The binder covers a stretch of β-sheet, with its bordering loops, on a DUF4178 domain-containing protein from Chlamydiota. It is a helical minibinder of 80 residues that meets this surface mainly through helices 1 and 3.

Target sequence: MPLHQFIFTPGIWIGEGKITFSTSPESIHFYTKWMIDQDMEKHVCHCQQQVEMRGVDENVFNSLTFFDITSTSFMVGLENELMGKVLGKGVLDEKTIAWEYRQGTDFEGFEVYELQDNGDYMLHAEYSSPDQYRTIIDGRIWKKST

Starting binder sequence: MMKKRPESIIEIVSLAFKFLRENKGRFDISANLSEETLDELVEGLREYLKQYGVDSEEIARQTLYHALLLLFWAGLSDSN

Predicted starting complex, target first:
């Protein structure tokens, strides 16, 4: 079976963490929810990620599709109203799920999910612009009880 | 009419999200984020922030880019 339950098996994962900005010492606390479904016939994992930032009124949603999944690699498609469709490449091993997006010269980012002994993941992500502004995300996610 | 000046990164980023949502149809941010489009968004946000007592190209630029990077990570949906 898959090395990782997160992303690659149906379920609900929740998390929290902080967002920091390259131009400020302040941070924003966030909560996140991942709803993961699997299409066994197409060998694709469909995910919706919801993010709530403390002190910000906006609810935020991403649709992600994980496909061409192997024991060490995968492709990821991100779709949202702002960025449209973005394609990324992923790698994985027994402790790590990671992927990156490359959008030519405008915007790029990566996300790393590191499996902990208790089954939780530590999340680290960084997104950057051509002008070298950087947004850093650090958090923890865990499977919602079933 | 005077509005409260933002005192934190949370408040000014929240204003940037509000600006982007309220102006979604005026700027084609879903299609292509060219340098010209980004400069137009920066100037729009700068003008928007004046009602809150903030008038700085540098602050508007950094705030817009951080808001866009957050939306890249987390997306933007209609709240309605």
């Amino acid at each position: 079976m898959p090395l990782h339950q997160f992303i690659f098996t149906p379920g609900i994962w929740i998390g929290e963490g902080k967002i920091t900005f390259s131009t400020s010492p302040e941070s924003i606390h966030f909560y996140t929810k991942w709803m993961i479904d699997q299409d066994m016939e197409k060998h694709v994992c469909h995910c919706q990620q919801q993010v709530e930032m403390r002190g910000v009124d906006e609810n935020v949603f991403n649709s992600l599709t994980f496909f061409d999944i192997t024991s060490t690699s995968f492709m990821v498609g991100l779709e949202n109203e702002l960025m449209g469709k973005v394609l990324g490449k992923g790698v994985l091993d027994e402790k790590t799920i990671a992927w990156e997006y490359r959008q030519g010269t405008d915007f790029e980012g990566f996300e790393v999910y590191e499996l902990q002994d208790n089954g939780d993941y530590m999340l680290h992500a960084e997104y950057s612009s051509p002008d070298q502004y950087r947004t850093i995300i650090d958090g923890r996610i865990w499977k919602k009880s079933t | 009419m005077m509005k409260k000046r933002p005192e934190s990164i949370i408040e000014i980023v929240s204003l940037a999200f509000k600006f982007l949502r309220e102006n979604k149809g005026r700027f084609d941010i879903s299609a292509n984020l060219s340098e010209e489009t980004l400069d137009e968004l920066v100037e729009g946000l700068r003008e928007y922030l004046k009602q809150y007592g903030v008038d700085s190209e540098e602050i508007a630029r950094q705030t817009l880019y951080h808001a866009l990077l957050l939306l890249f990570w987390a997306g933007l949906s209609d709240s309605n």

All structures and binding outcomes here come from computation, and none has been measured. Each step mutates the current lead, meaning the best design so far, which at first is the starting binder.

## Step 1: E35R

Binder Glu35, in helix 2, has no steady contact with the target. What does reversing its charge with E35R do?

Prediction: Binding is essentially unchanged in silico, and the mutation is set aside. Arg35 forms a salt bridge with target Asp131, but small packing shifts elsewhere may offset it.

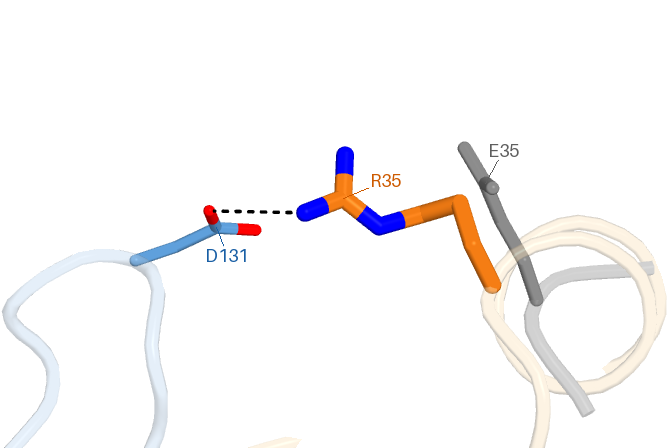
E35R beside target Asp131, with the old side chain gray, the new one orange and the target blue. These views use one predicted model apiece and draw its polar contacts as dashes; the discussion ignores those that don't recur across predictions.

## Step 2: K24S and G75L

Binder Lys24, in helix 1, forms a salt bridge with target Glu81, while the backbone of loop residue Gly75 hydrogen-bonds to target Asn62. How do K24S and G75L fare together?

Prediction: The pair underperforms in silico and is dropped. Leu75 adds contacts with target Phe61, Asn80 and Leu82, but Ser24 loses the salt bridge. Either that loss or the loss of glycine's flexibility could be responsible.

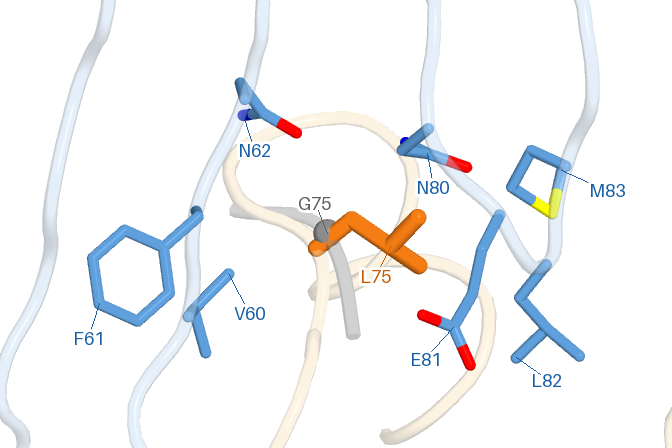
G75L near target Phe61, Asn62, Asn80 and Leu82.

## Step 3: L68R

In helix 3, binder Leu68 rests against target Leu82 and Phe107. What follows from L68R?

Prediction: Predicted binding is reduced, so leucine stays. Arg68 keeps only the Phe107 contact, and its charge probably suits these nonpolar neighbours poorly.

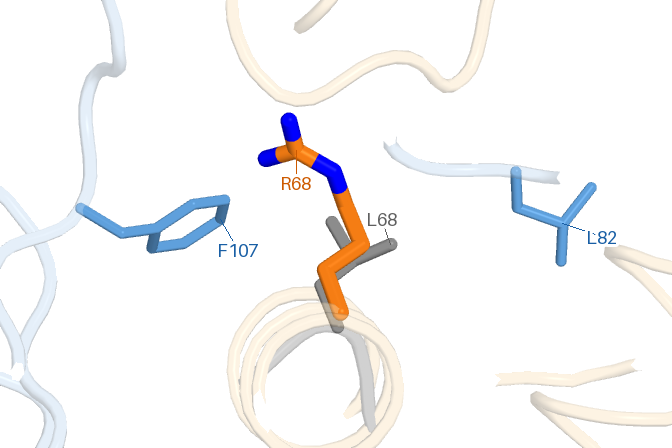
L68R with target Leu82 and Phe107.

## Step 4: L70E

Binder Leu70, also in helix 3, touches target Ile19, Phe21 and Thr135. How does this patch receive L70E?

Prediction: The variant is inferior by the score and is discarded. Of those partners, Glu70 retains just Ile19. Stripping water from a carboxylate to set it against hydrophobic residues is likely costly.

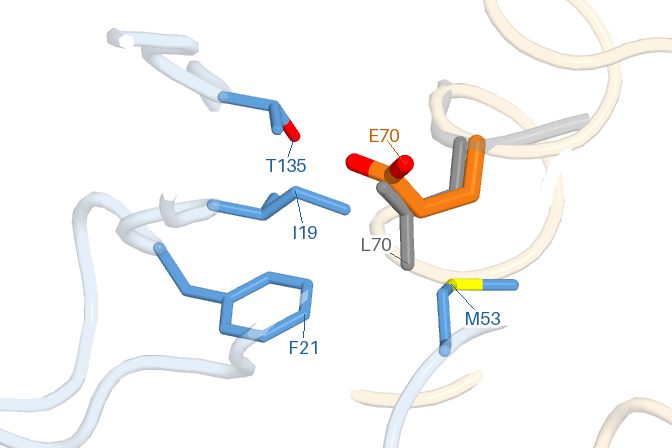
L70E among target Ile19, Phe21, Met53 and Thr135.

## Step 5: E7N

Binder Glu7 lies in the loop before helix 1, without a steady target partner. Does removing its charge with E7N matter?

Prediction: Predicted binding is unchanged, and Glu7 stays. Asn7 only grazes target Glu26, so the position seems peripheral.

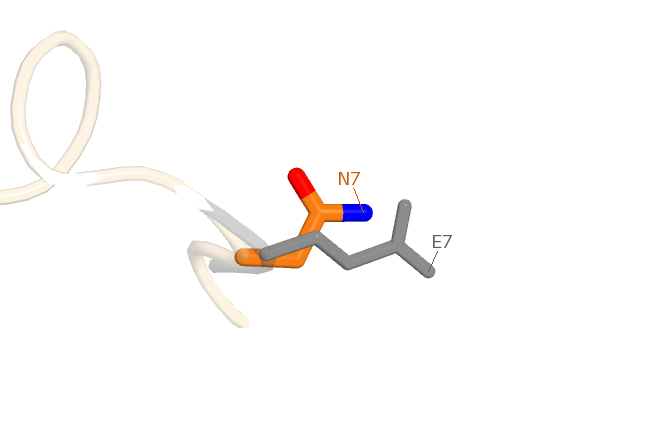
E7N, with no target residue near enough to draw.

## Step 6: Y65H

Binder Tyr65, in helix 3, lies against target Ser129, Asp131 and Tyr133, hydrogen-bonding to Asp131. What happens with the smaller ring of Y65H?

Prediction: It outperforms in silico and becomes the current lead. His65 still touches Asp131 and Tyr133, but its hydrogen bond goes to Ser129. The compact polar ring may fit this turn of the target more comfortably.

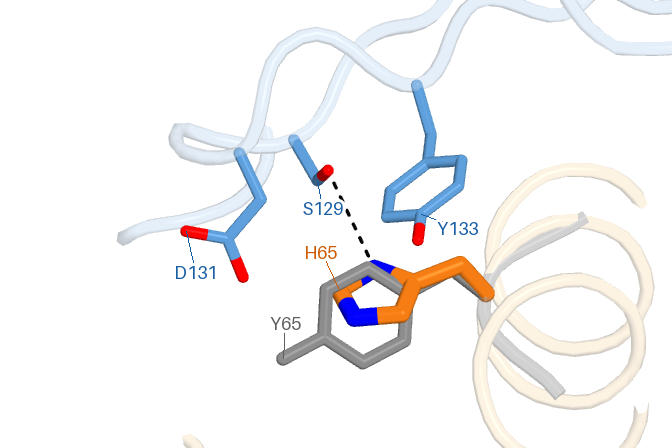
Y65H with target Ser129, Asp131 and Tyr133.

## Step 7: I29W

Binder Ile29 reaches from a loop to target Leu82. What does the added bulk of I29W bring?

Prediction: The two designs are level by the score, so Ile29 remains. Trp29 touches the same leucine, and its larger surface finds no further partner.

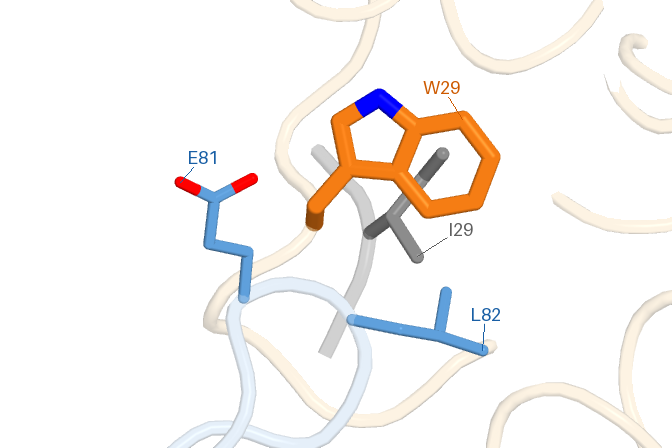
I29W beside target Glu81 and Leu82.

## Step 8: F72Y

Binder Phe72, in helix 3, nestles among target Leu78, Met83, Val86, Tyr101, Phe107, Glu108 and Tyr127. What is the effect of adding a hydroxyl with F72Y?

Prediction: Predicted binding is reduced, and Phe72 is kept. Tyr72 gains target Gln103 but loses Leu78, Val86 and Glu108. The hydroxyl probably shifts the ring away from the pocket's hydrophobic part.

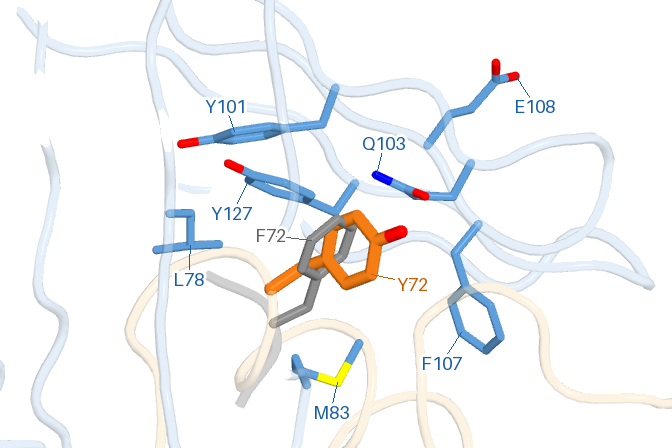
F72Y among target Leu78, Met83, Tyr101, Gln103, Phe107 and Tyr127.

## Step 9: I9F

Binder Ile9, in helix 1, contacts target Phe21 and Glu26, with a backbone hydrogen bond to the latter. How does the aromatic I9F compare?

Prediction: It is superior by the score and is carried forward. Phe9 keeps those contacts and adds target Ser24, while binder Ile10 now engages Glu26 too. The broader side chain plausibly covers this target loop more fully.

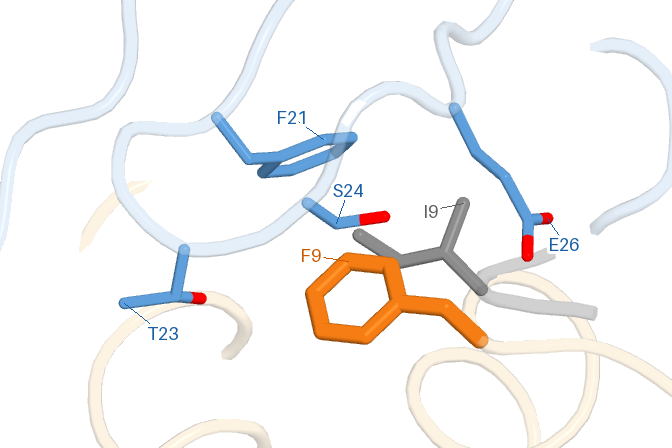
I9F with target Phe21, Thr23, Ser24 and Glu26.

## Step 10: F17M

Further along helix 1, binder Phe17 meets target Met53, Val56 and Glu58. What comes of trading its ring for a flexible chain in F17M?

Prediction: Predicted binding is improved, and Met17 joins the current lead. It keeps Val56 and Glu58 but loses Met53, while binder Leu76 and Ser77 pick up target Leu82 and Asn59, respectively. The local contacts do not explain the gain, though flexibility may let the binder settle differently.

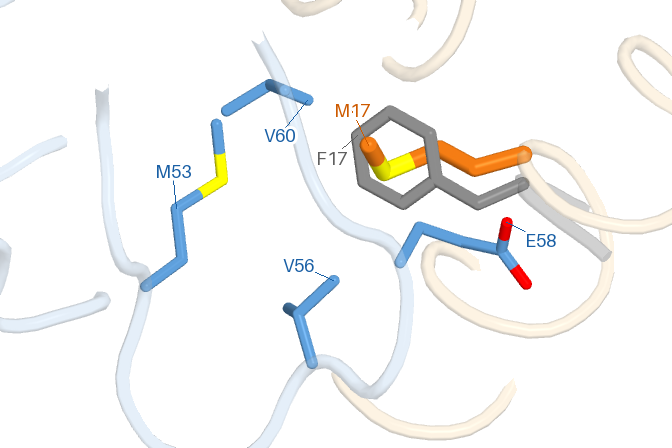
F17M near target Met53, Val56, Glu58 and Val60.

## Step 11: H66M and G75Y

Binder His66, in helix 3, touches target Phe21 and hydrogen-bonds to Thr23 and Thr135. Binder Gly75 has its backbone bond to target Asn62. What do H66M and G75Y do together?

Prediction: They underperform by a wide margin in silico and are dropped. Met66 retains packing but loses both hydrogen bonds, while Tyr75 adds target Asn80, Glu81 and Leu82. Contacts also vanish elsewhere, which suggests a disturbed fit, but neither mutation can be singled out.

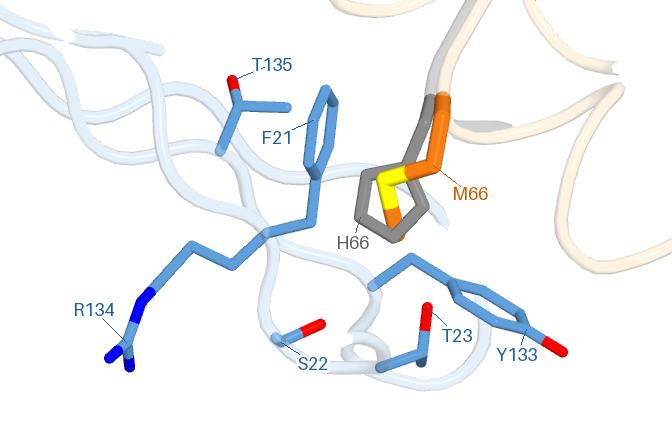
H66M with target Phe21, Thr23, Tyr133 and Thr135.

## Step 12: S30E and L69F

Binder loop residue Ser30 brushes target Leu82 and Met83. Binder Leu69, in helix 3, lies across target Phe107, Tyr127 to Ser129 and Tyr133 to Thr135. Where do S30E and L69F leave the design?

Prediction: It ties with the current lead in silico, and neither mutation is kept. Both new residues have the same partners as before, so the ring at position 69 appears to fit without adding much.

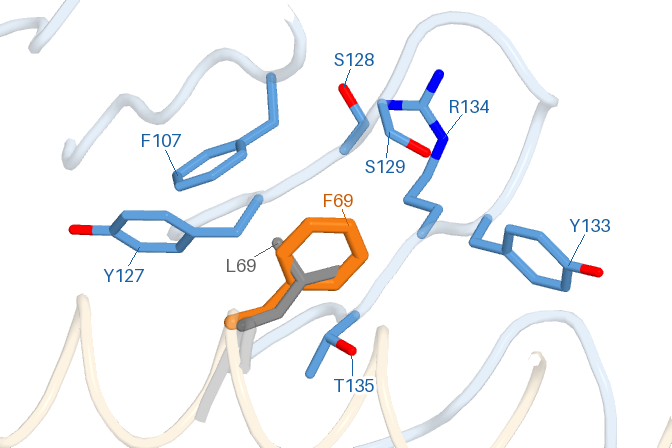
L69F against target Phe107, Tyr127, Ser129, Tyr133 and Thr135.

## Step 13: L70A and A74L

Binder Leu70 now touches target Ile19, Phe21, Met53 and Thr135. One helical turn on, binder Ala74 meets target Val51 and Val60 and makes backbone hydrogen bonds with Phe61 and Asn62. What if L70A and A74L swap their side chains?

Prediction: The swap is far inferior by the score and is rejected. Ala70 has no steady contact, and Leu74 reaches Met53 but loses the bond to Phe61. A cavity at position 70, crowding at 74, or both could account for this.

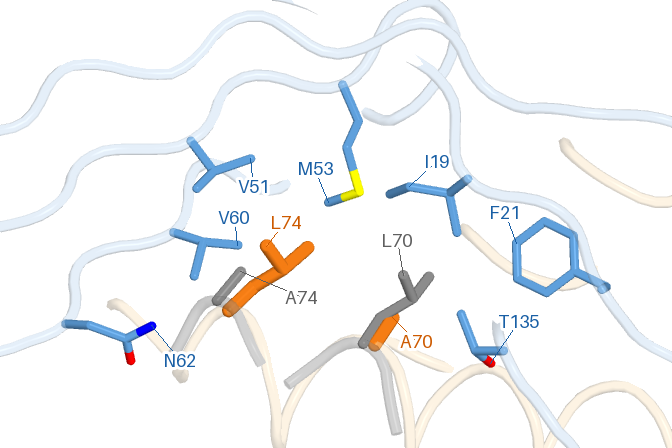
L70A and A74L among target Ile19, Phe21, Val51, Met53 and Val60.

## Step 14: L76V

Binder Leu76, in the loop after helix 3, leans on target Leu82. Does shortening it with L76V make a difference?

Prediction: Predicted binding is unchanged, so Leu76 stays. Val76 still reaches Leu82 and adds a backbone hydrogen bond with target Phe61, apparently without net benefit.

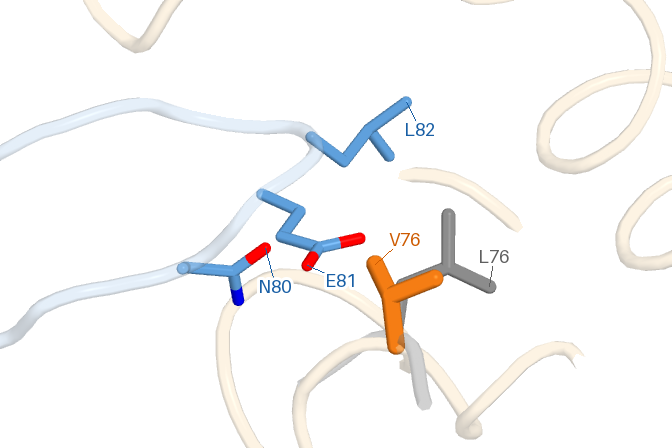
L76V beside target Asn80, Glu81 and Leu82.

## Step 15: S8T and H66S

Binder Ser8, just before helix 1, skims target Glu26, while binder His66 still contacts target Phe21, Thr23 and Thr135. How do S8T and H66S perform?

Prediction: They roughly match the current lead by the score and are not adopted. Thr8 remains marginal, and Ser66 keeps Phe21 without histidine's hydrogen bonds. Those bonds therefore seem dispensable, and their loss alone is unlikely to explain step 11.

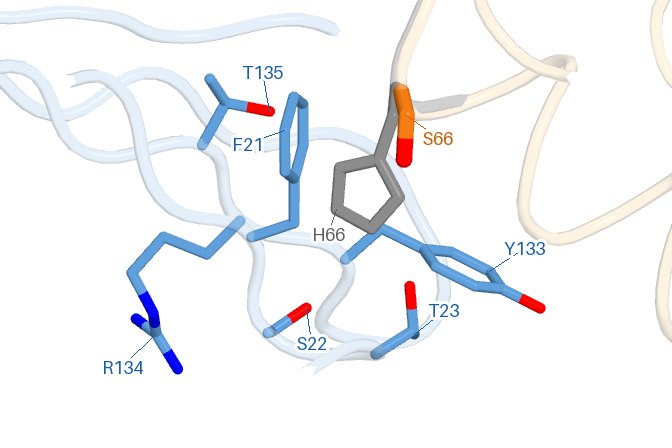
H66S with target Phe21, Thr23 and Thr135.

## Step 16: L33M and E35R

Binder Leu33, in the loop before helix 2, touches target Phe107, whereas binder Glu35 still lacks a steady partner. What happens when L33M accompanies E35R?

Prediction: The pair outperforms in silico, and both mutations are kept. Met33 stays on Phe107, and Arg35 pairs with target Asp131. The tie in step 1 hints at a role for methionine, but the surrounding design has changed since then and L33M is untested alone.

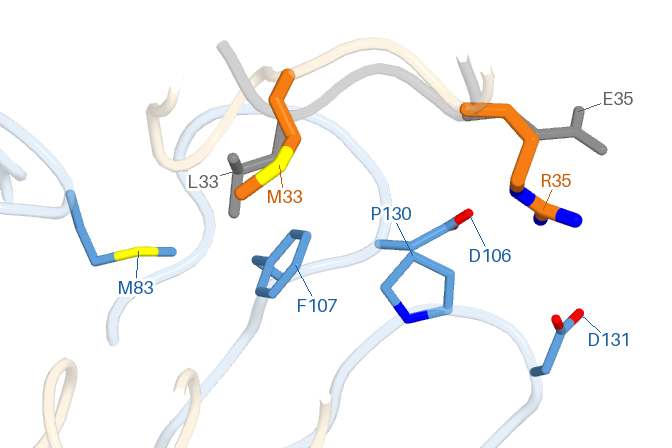
L33M and E35R near target Phe107, Pro130 and Asp131.

## Step 17: L70K

Binder Leu70 still sits on target Ile19, Phe21, Met53 and Thr135. How does a positive charge, from L70K, fare here?

Prediction: Predicted binding is sharply reduced, and leucine stays. Lys70 touches only target Ile28 and Met53, and binder helix 1 loses contacts too. As with glutamate, the likely problem is a charge in a hydrophobic site.

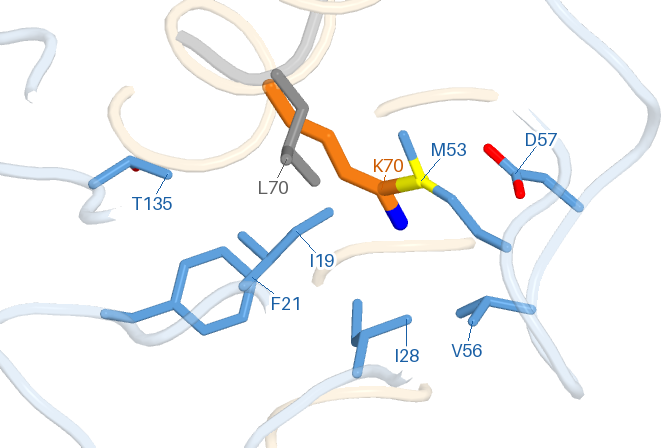
L70K among target Ile19, Phe21, Ile28, Met53 and Thr135.

## Step 18: K24L

In the current lead, binder Lys24 rests on target Leu82 without its earlier salt bridge. What does the nonpolar K24L change?

Prediction: The variant is on a par in silico, so Lys24 remains. Leu24 touches target Glu81 and Leu82, perhaps doing much the same job as lysine's hydrocarbon stem.

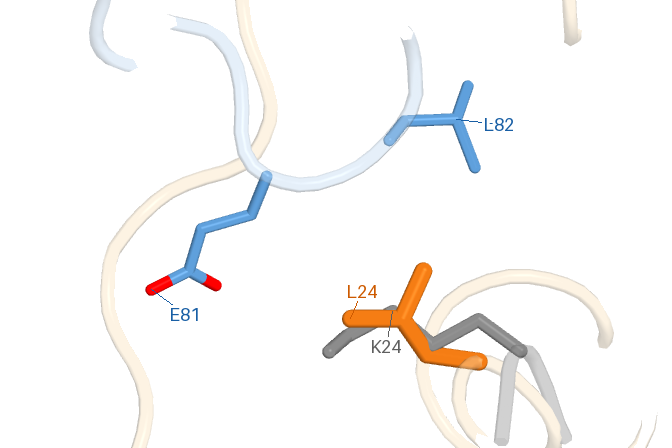
K24L beside target Glu81 and Leu82.

## The resulting design

The best design overall comes from step 16 and carries I9F, F17M, L33M, E35R and Y65H. It is far superior to the start by the score, and its interface is predicted with confidence.

Final binder sequence: MMKKRPESFIEIVSLAMKFLRENKGRFDISANMSRETLDELVEGLREYLKQYGVDSEEIARQTLHHALLLLFWAGLSDSN

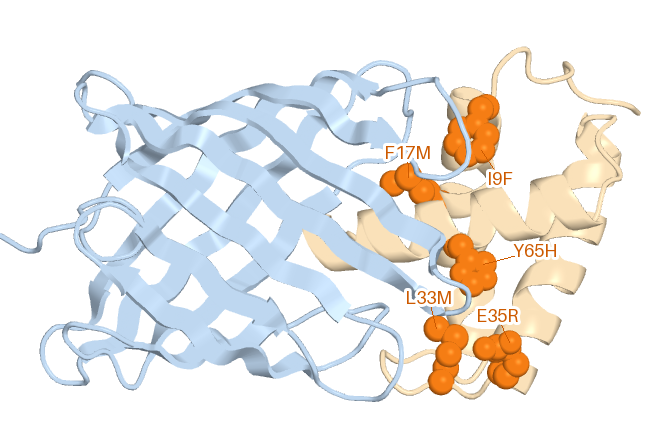
The final complex, with the target pale blue, the binder pale orange and the side chains that differ from the start as orange spheres.

## What this target wants

The predictions favor a hydrophobic face on binder helix 3, built from Leu68, Leu69, Leu70, Phe72, Trp73 and Ala74. Leucine is preferred to the charged residues tried at 68 and 70, and phenylalanine to tyrosine at 72, while 69 appears to accept a ring. Trp73 makes broad contacts but is never varied.

Around that core, they favor binder phenylalanine at 9, flexible methionine at 17 and compact, polar histidine at 65, along with Met33 and Arg35 as a pair. They argue against charge in the core and a hydroxyl at 72. Bulk at 74 or 75 also looks unfavorable, although that evidence comes only from paired mutations.